The target is an Lcl C-terminal domain-containing protein from Nitrospira.

Target sequence: MLKRFLGSMGIILACTMPSFAVPLESWDDKIPNGSQRFKVLSEFNDEAVLDKETQLVWERAPYSLSFIWKDARGSCPFKIIGGRRGWRLPSFVELMSLVDPTANASPLLPPGHPFSNIHAVPGDFYWSATTSADVTTDAWEVFFGQGTTGPGDKMQMHFVWCVRGPMNADQY

Starting minibinder: MKEKIEKELRKMFPEVEIVYDPKTDSYIITVKNKKGREMTVRIYIEAIKDPNEVIETLGGFRQ

This is the structural model for those sequences.
Amino acid sequence: MLKRFLGSMGIILACTMPSFAVPLESWDDKIPNGSQRFKVLSEFNDEAVLDKETQLVWERAPYSLSFIWKDARGSCPFKIIGGRRGWRLPSFVELMSLVDPTANASPLLPPGHPFSNIHAVPGDFYWSATTSADVTTDAWEVFFGQGTTGPGDKMQMHFVWCVRGPMNADQY
Amino acid sequence: MKEKIEKELRKMFPEVEIVYDPKTDSYIITVKNKKGREMTVRIYIEAIKDPNEVIETLGGFRQ
């Protein structure tokens, strides 16, 4: 009798819901609220931002300077931001990770983000470190005004948004 | 503003060129360091908050 009662504890039926074994709705681990996704880092004198989705650390307020691609790539390693070194030009995928196409205001960044001085009027592109596979004189660029991308001639002058690895990267 | 930037950059670099671009209302600055390497940067005049931004950024290239 007790054996049948334990077998009838339909609790096992509640455990037969493997519906979340592959939660495709959250497969990218997206944090939709920018104020929850991004943390301003006091360890960097509030000049850098941790992105909790990627564990990357970004400049909080990039300078309003534009460079040809060669010099854009070379500019980040020279910087000391928040008293820290180890900055680089982001890859295309890394730079695109900041785009929020659902934002209802320019720049198209997650609402509640802590960034400032992001240029987003027509013609304001940001360089990535990723060379175009088809045309090696081009590199990929991002326009945060509309979240659009394209390859651009490396002799064009575009903005730079420096990034680094985890918060303790300069220790290594 | 141009004069302050040029003065400070000439302390850092043996060669400095500054060209005004009227189409974009910007300065295009080319510096050559002591090793002969060049860096070129554009500064939009309306976006300059502090001339030290460009001086600090290019100062890292001085070596």

All the structures here are computer predictions, and the effects on binding are calculated from their interfaces rather than measured.

## Candidate 1: Met39Tyr

Of the starting design and its Met39Tyr variant, the better predicted binder is the starting design, which remains the parent. Met39, on the binder's third strand, packs against the target's helical residues Asp71 and Phe78. Tyrosine keeps only Asp71, and although some new contacts form elsewhere, its long, rigid side chain may fit this space poorly.

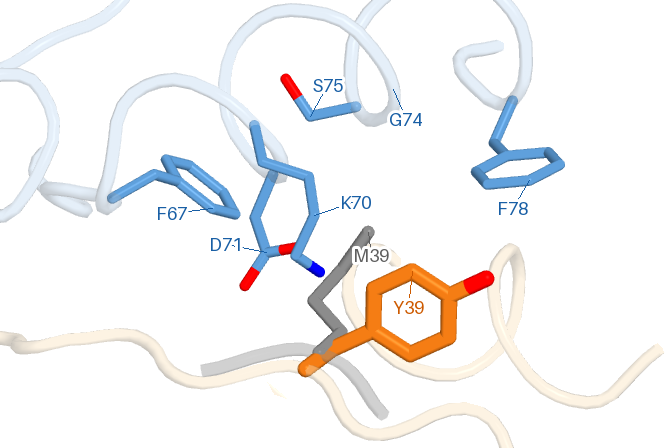
Met39Tyr near target Asp71 and Phe78, with the old side chain in gray, the new one in orange and target residues in blue. Dashes in these pictures mark polar contacts in a single prediction; the description keeps to bonds found in a majority of the models.

## Candidate 2: Glu53Phe/Thr57Met

The predicted call for Glu53Phe/Thr57Met is a loss. Both positions lie on the binder's second helix. Phenylalanine keeps the glutamate's contact with target Tyr63 and also reaches Leu65, which methionine touches just as threonine does. The added hydrophobic contact does not pay off, and either substitution could be responsible.

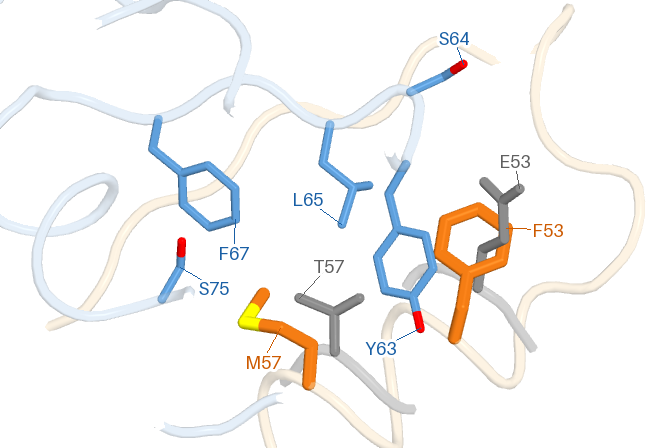
Glu53Phe and Thr57Met beside target Tyr63 and Leu65.

## Candidate 3: Glu38Ile

Bearing Glu38Ile, the binder is expected to bind less strongly. This strand position hydrogen-bonds to target Lys70 through its backbone, so the bond survives. Removing a negative charge near a lysine may be the cost, and binder Arg42 also stops packing against target Ser66.

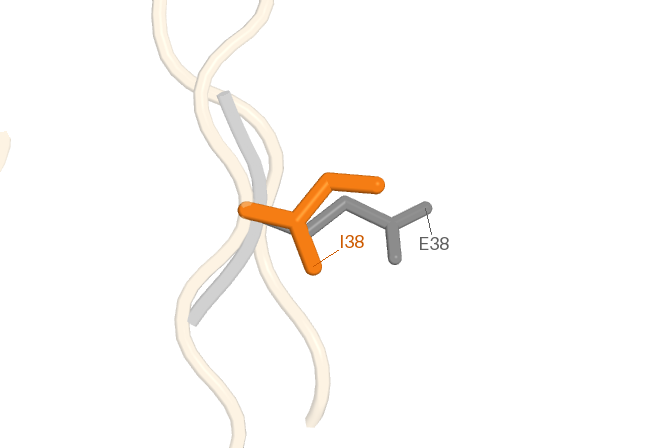
Glu38Ile, with no target residue close enough to be drawn.

## Candidate 4: Arg42Asn/Val54Ile

Predicted binding under Arg42Asn/Val54Ile is impaired. Binder Arg42, on the third strand, makes a backbone-to-backbone hydrogen bond with target Ser66 and packs against Ser66 and Met157. Asparagine trades the Ser66 packing for extra hydrogen bonding, while helix position 54 only grazes target Leu65 either way. The bond from binder Glu38 to target Lys70 also disappears, and this pair alone cannot assign the blame.

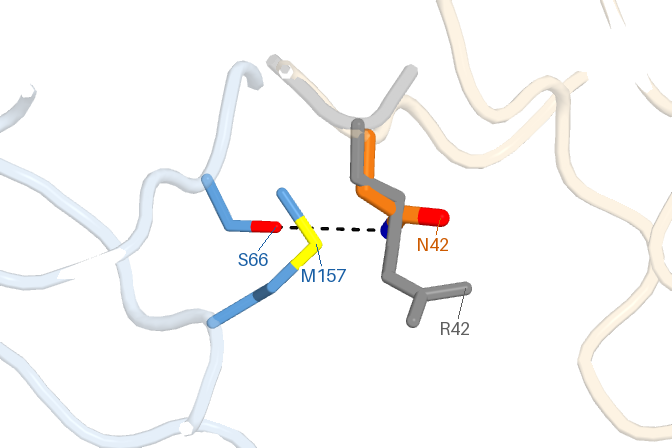
Arg42Asn beside target Ser66 and Met157.

## Candidate 5: Lys49Ala

When Lys49Ala is introduced, predicted binding holds steady, and the parent is kept. This loop lysine has no stable contact with the target, and alanine merely brushes target Ser64, so the long, charged side chain appears to contribute little.

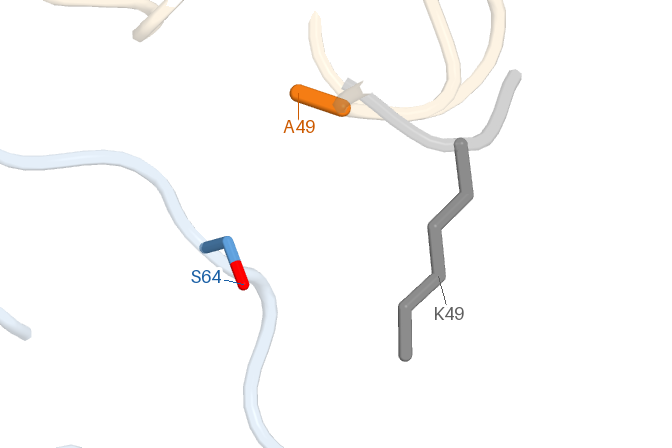
Lys49Ala near target Ser64, with the old binder superimposed on the new pose.

## Candidate 6: Val54Ile

With Val54Ile alone, the modelled binder grips the target worse. Both side chains only skim target Leu65, but binder Glu38 loses its bond to target Lys70, and binder Arg42 its packing on target Ser66. The extra methyl group may nudge the strand indirectly, and it could account for some or all of candidate 4's decline.

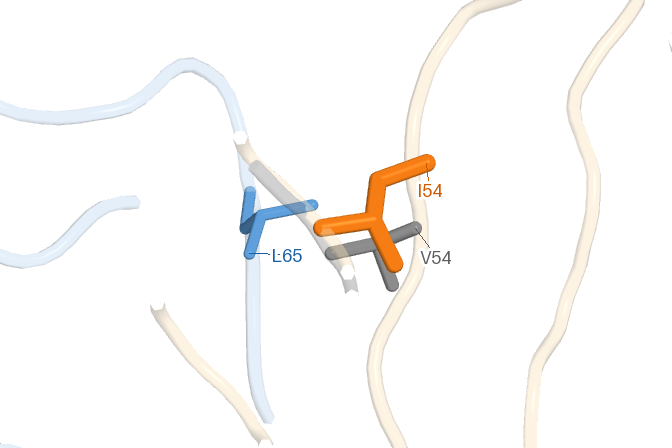
Val54Ile next to target Leu65.

## Candidate 7: Met1Asp/Glu53Phe

Between the parent and Met1Asp/Glu53Phe, the prediction favors the parent. The binder's N-terminal residue has no lasting target contact in either form, while Phe53 again touches target Tyr63 and Leu65. Suspicion falls on the phenylalanine, now shared by two weaker candidates, though it is not tested alone.

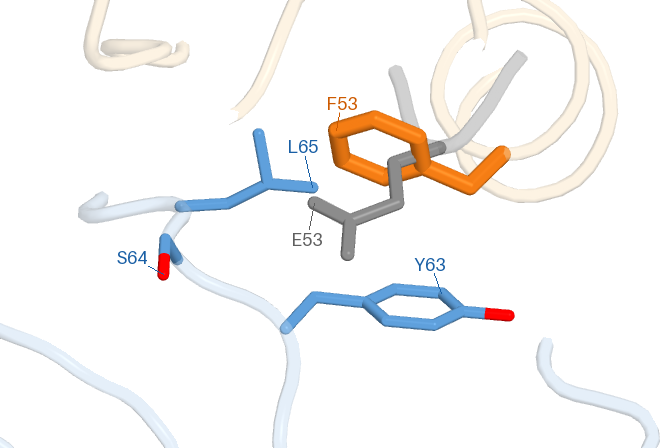
Glu53Phe beside target Tyr63, Ser64 and Leu65.

## Candidate 8: Lys49His

The computed verdict on Lys49His is essentially no change, so the parent stays. Histidine, like lysine, makes no consistent target contact from this loop. Binder Arg42 loses its packing on target Ser66 here too, which suggests that this contact by itself explains little.

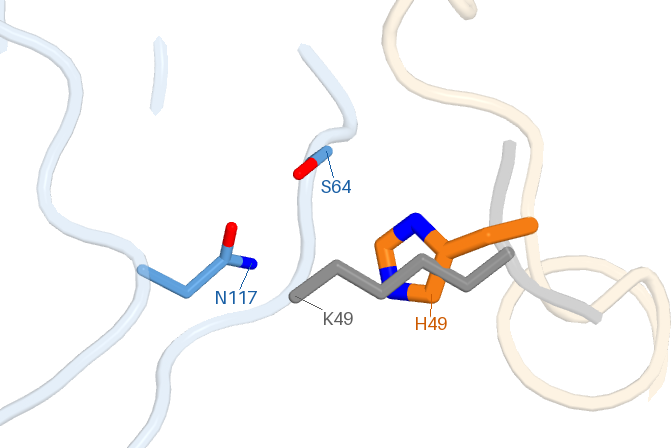
Lys49His with target Ser64 and Asn117.

## Candidate 9: Met39Arg

Carrying Met39Arg, the binder is predicted to bind far less strongly. The complex can no longer be modelled reliably, so no new contacts can be described. Pairing with target Asp71 might look attractive, but a long, positively charged side chain probably does not suit the space methionine occupies beside target Phe78.

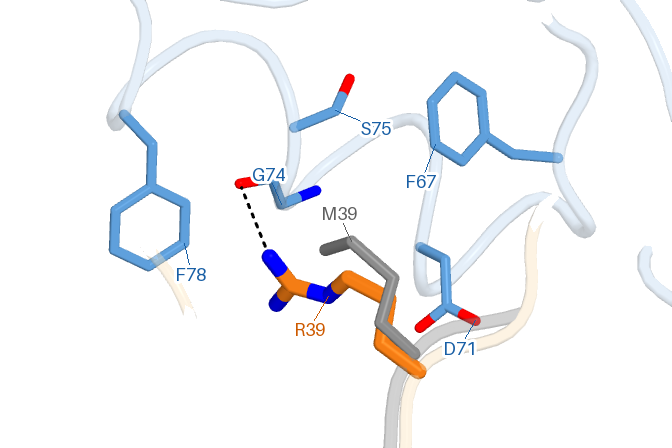
Met39Arg with target Phe67, Asp71 and Phe78.

## Candidate 10: Thr40Leu/Glu53Tyr

Thr40Leu/Glu53Tyr impairs predicted binding. Leucine preserves the strand's backbone hydrogen bond to target Asp71, and Tyr53 packs against target Tyr63 and Leu65 as phenylalanine does. No lost contact explains the decline. An aromatic at 53 again accompanies a loss, but Thr40Leu may contribute.

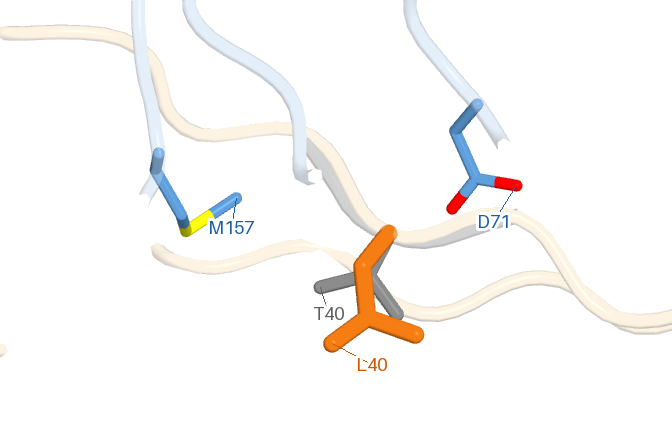
Thr40Leu near target Asp71 and Met157.

## Candidate 11: Val41Arg

When Val41Arg goes into the parent, predicted binding declines sharply, and no dependable binding pose emerges. Binder Val41 points from the third strand onto target Leu65 and Phe67. Forcing a large, charged group against that hydrophobic patch is the likely problem.

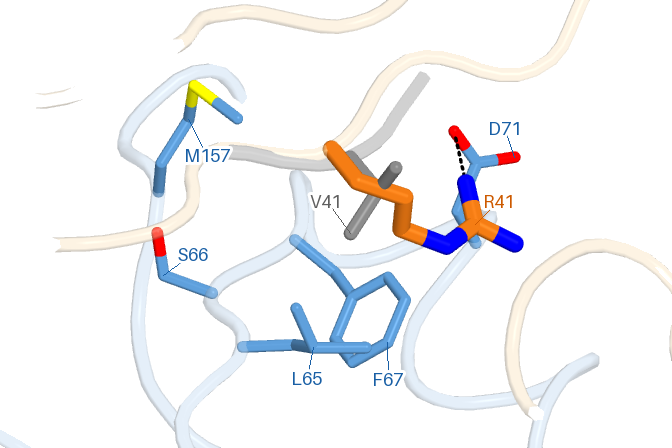
Val41Arg with target Leu65, Ser66 and Phe67.

## Candidate 12: Arg42Glu

With Arg42Glu, the binder is expected to hold the target less well. The backbone pairing with target Ser66 and the packing on Met157 persist, while a side-chain hydrogen bond replaces the packing on Ser66. As with asparagine, extra hydrogen bonding brings no net gain. Arginine's length or positive charge may matter, though the contacts do not settle it.

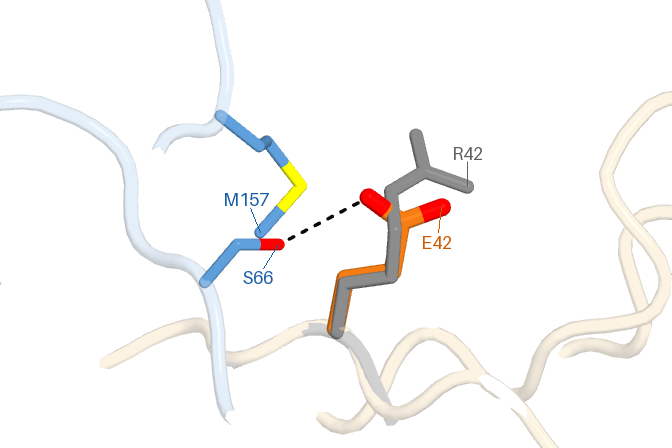
Arg42Glu beside target Ser66 and Met157.

## Candidate 13: Glu46Lys

Of the parent and the Glu46Lys variant, the better predicted binder is the variant, which becomes the new parent. Neither side chain makes a stable target contact from this loop, so contacts do not explain the gain. Reversing the charge could improve longer-range electrostatics or alter the loop's shape.

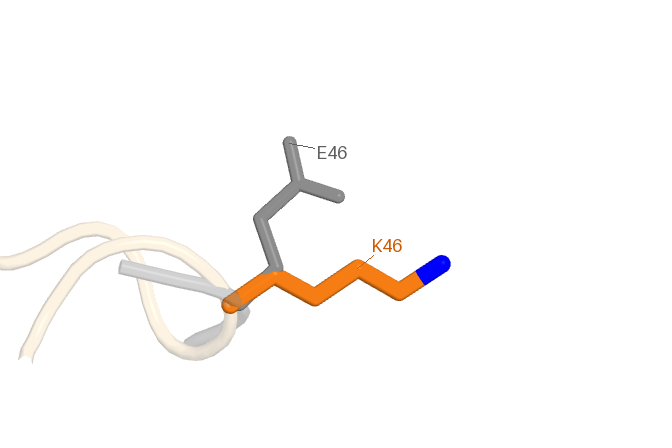
Glu46Lys, with no target residue near enough to be shown.

## Candidate 14: Val41Ala

The predicted call for Val41Ala is a loss. Alanine still touches target Phe67 but no longer reaches Leu65. Surrounding contacts rearrange, with binder Glu38 losing target Lys70 and binder Met39 moving from target Phe78 to Ser75. Together with the arginine result, this suggests the site needs a nonpolar side chain big enough to span the patch.

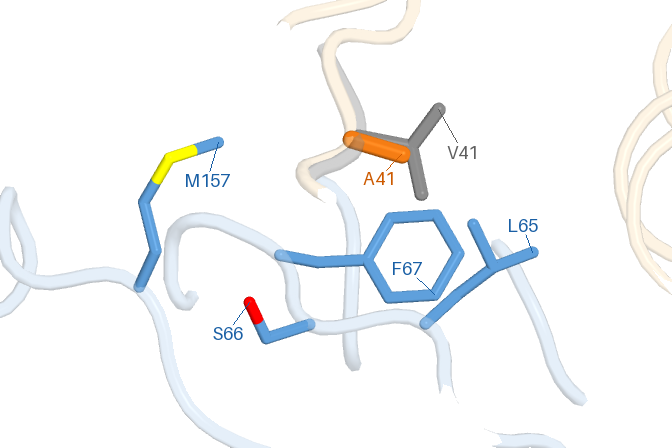
Val41Ala beside target Leu65 and Phe67.

## Candidate 15: Ala47Tyr

Bearing Ala47Tyr, the binder is predicted to bind more strongly, and the substitution joins Glu46Lys in the parent. The loop alanine makes only glancing contact with target Ser64 and His119. Tyrosine packs against target His119, Asp124 and Phe159 and hydrogen-bonds to Asp124, while binder Glu53 gains a bond to the backbone of target Ser64. A ring with a polar tip plausibly suits this mix of aromatic and acidic neighbors.

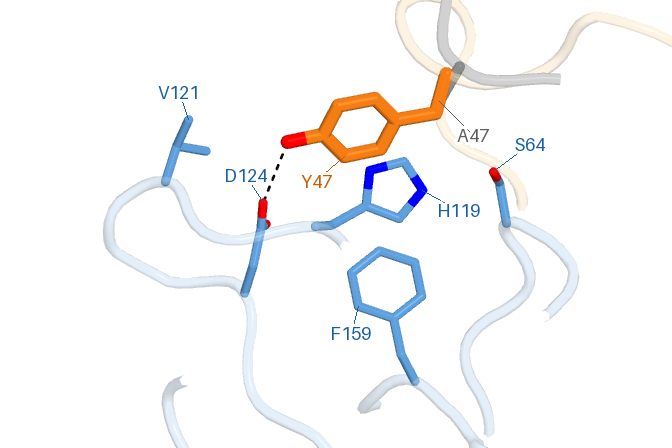
Ala47Tyr among target His119, Asp124 and Phe159.

## Candidate 16: Met39His/Ile45Leu

Computed binding under Met39His/Ile45Leu is improved, and both substitutions are carried forward. In this parent, Met39 packs against target Phe67, Asp71 and Phe78. Histidine keeps only Asp71 but adds a hydrogen bond to it, and loop position 45 has no steady target contact before or after.

Elsewhere, binder Phe61 gains target Asp71 and Gly74, and binder Tyr47 gains target Ser64, although binder Glu53 loses its bond to that serine. Histidine, smaller than tyrosine or arginine, may satisfy the aspartate while leaving room for Phe61, but its effect cannot be separated from that of Ile45Leu.

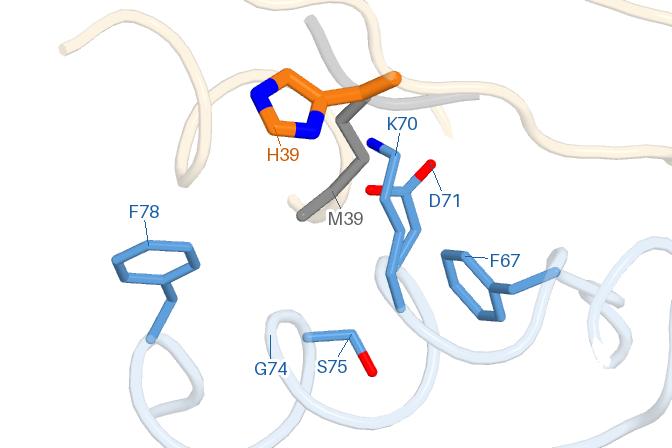
Met39His near target Phe67, Asp71 and Phe78.

## Candidate 17: Phe61Tyr

When Phe61Tyr is introduced, predicted binding falls steeply. Phe61, on the binder's second helix, lies against the target helix at Asp71, Gly74, Ser75 and Phe78. Tyrosine hydrogen-bonds to the backbone of target Asp71 and Ser75 but loses the packing on Ser75. The site is probably too snug for a hydroxyl, whose new bonds may not repay the cost of burying it.

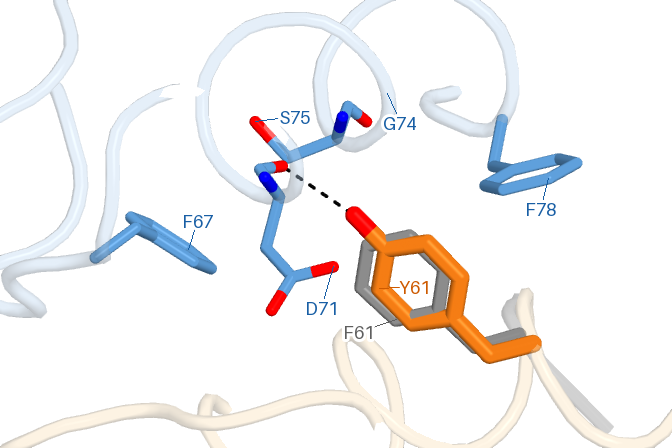
Phe61Tyr against target Asp71, Gly74, Ser75 and Phe78.

## Candidate 18: Glu53Asp/Glu56Leu

With Glu53Asp/Glu56Leu, the modelled grip on the target is much worse, and the parent is retained. On the second helix, aspartate still packs against target Tyr63, but leucine loses Glu56's hydrogen bond to that tyrosine and makes no stable contact in exchange. The missing bond is the likelier cause, though shortening residue 53 may also count.

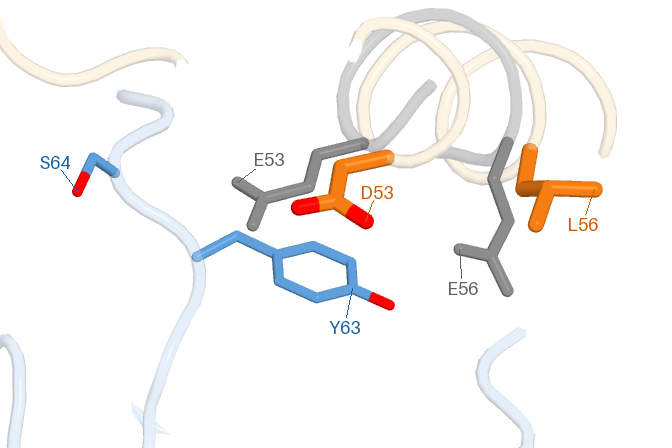
Glu53Asp and Glu56Leu near target Tyr63 and Ser64.

## The resulting design and the target's preferences

The best design is candidate 16, carrying Met39His/Ile45Leu/Glu46Lys/Ala47Tyr. It is predicted to bind far better than the starting design, with a confidently modelled interface.

Final sequence: MKEKIEKELRKMFPEVEIVYDPKTDSYIITVKNKKGREHTVRIYLKYIKDPNEVIETLGGFRQ

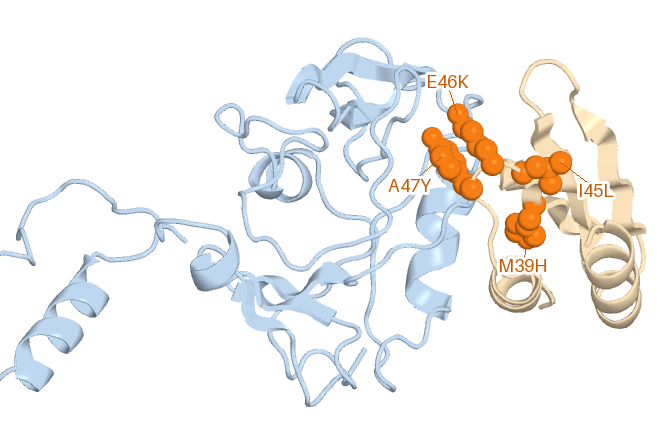
The final complex, with the target in pale blue, the binder in pale orange and the side chains that differ from the start as orange spheres.

The predictions favor a binder strand anchored by backbone hydrogen bonds from Glu38, Thr40 and Arg42 to target Lys70, Asp71 and Ser66, respectively. Those side chains are best kept, since preserving the backbone bond does not guarantee predicted binding. Binder position 41 needs a valine-like hydrophobe over target Leu65 and Phe67, with binder Ile43 and Thr57 also covering Leu65. At 39, histidine bonded to target Asp71 is favored, at least alongside Leu45.

Aromatic choices depend on the site. Binder position 47 favors tyrosine, which reaches target Asp124 and joins binder Tyr44 against target Phe159, whereas 61 favors plain phenylalanine against the target helix. Beside target Tyr63, the predictions prefer glutamates at binder positions 53 and 56, although that evidence comes from paired substitutions. Away from direct contact, lysine beats glutamate at 46, and 49 tolerates alanine or histidine.

On the binder, the predictions argue most strongly against arginine at 39 or 41, a hydroxyl on the ring at 61, and Glu53Asp/Glu56Leu. They also disfavor tyrosine at 39, alanine at 41 and isoleucine at 54, and no candidate with an aromatic at 53 comes out ahead.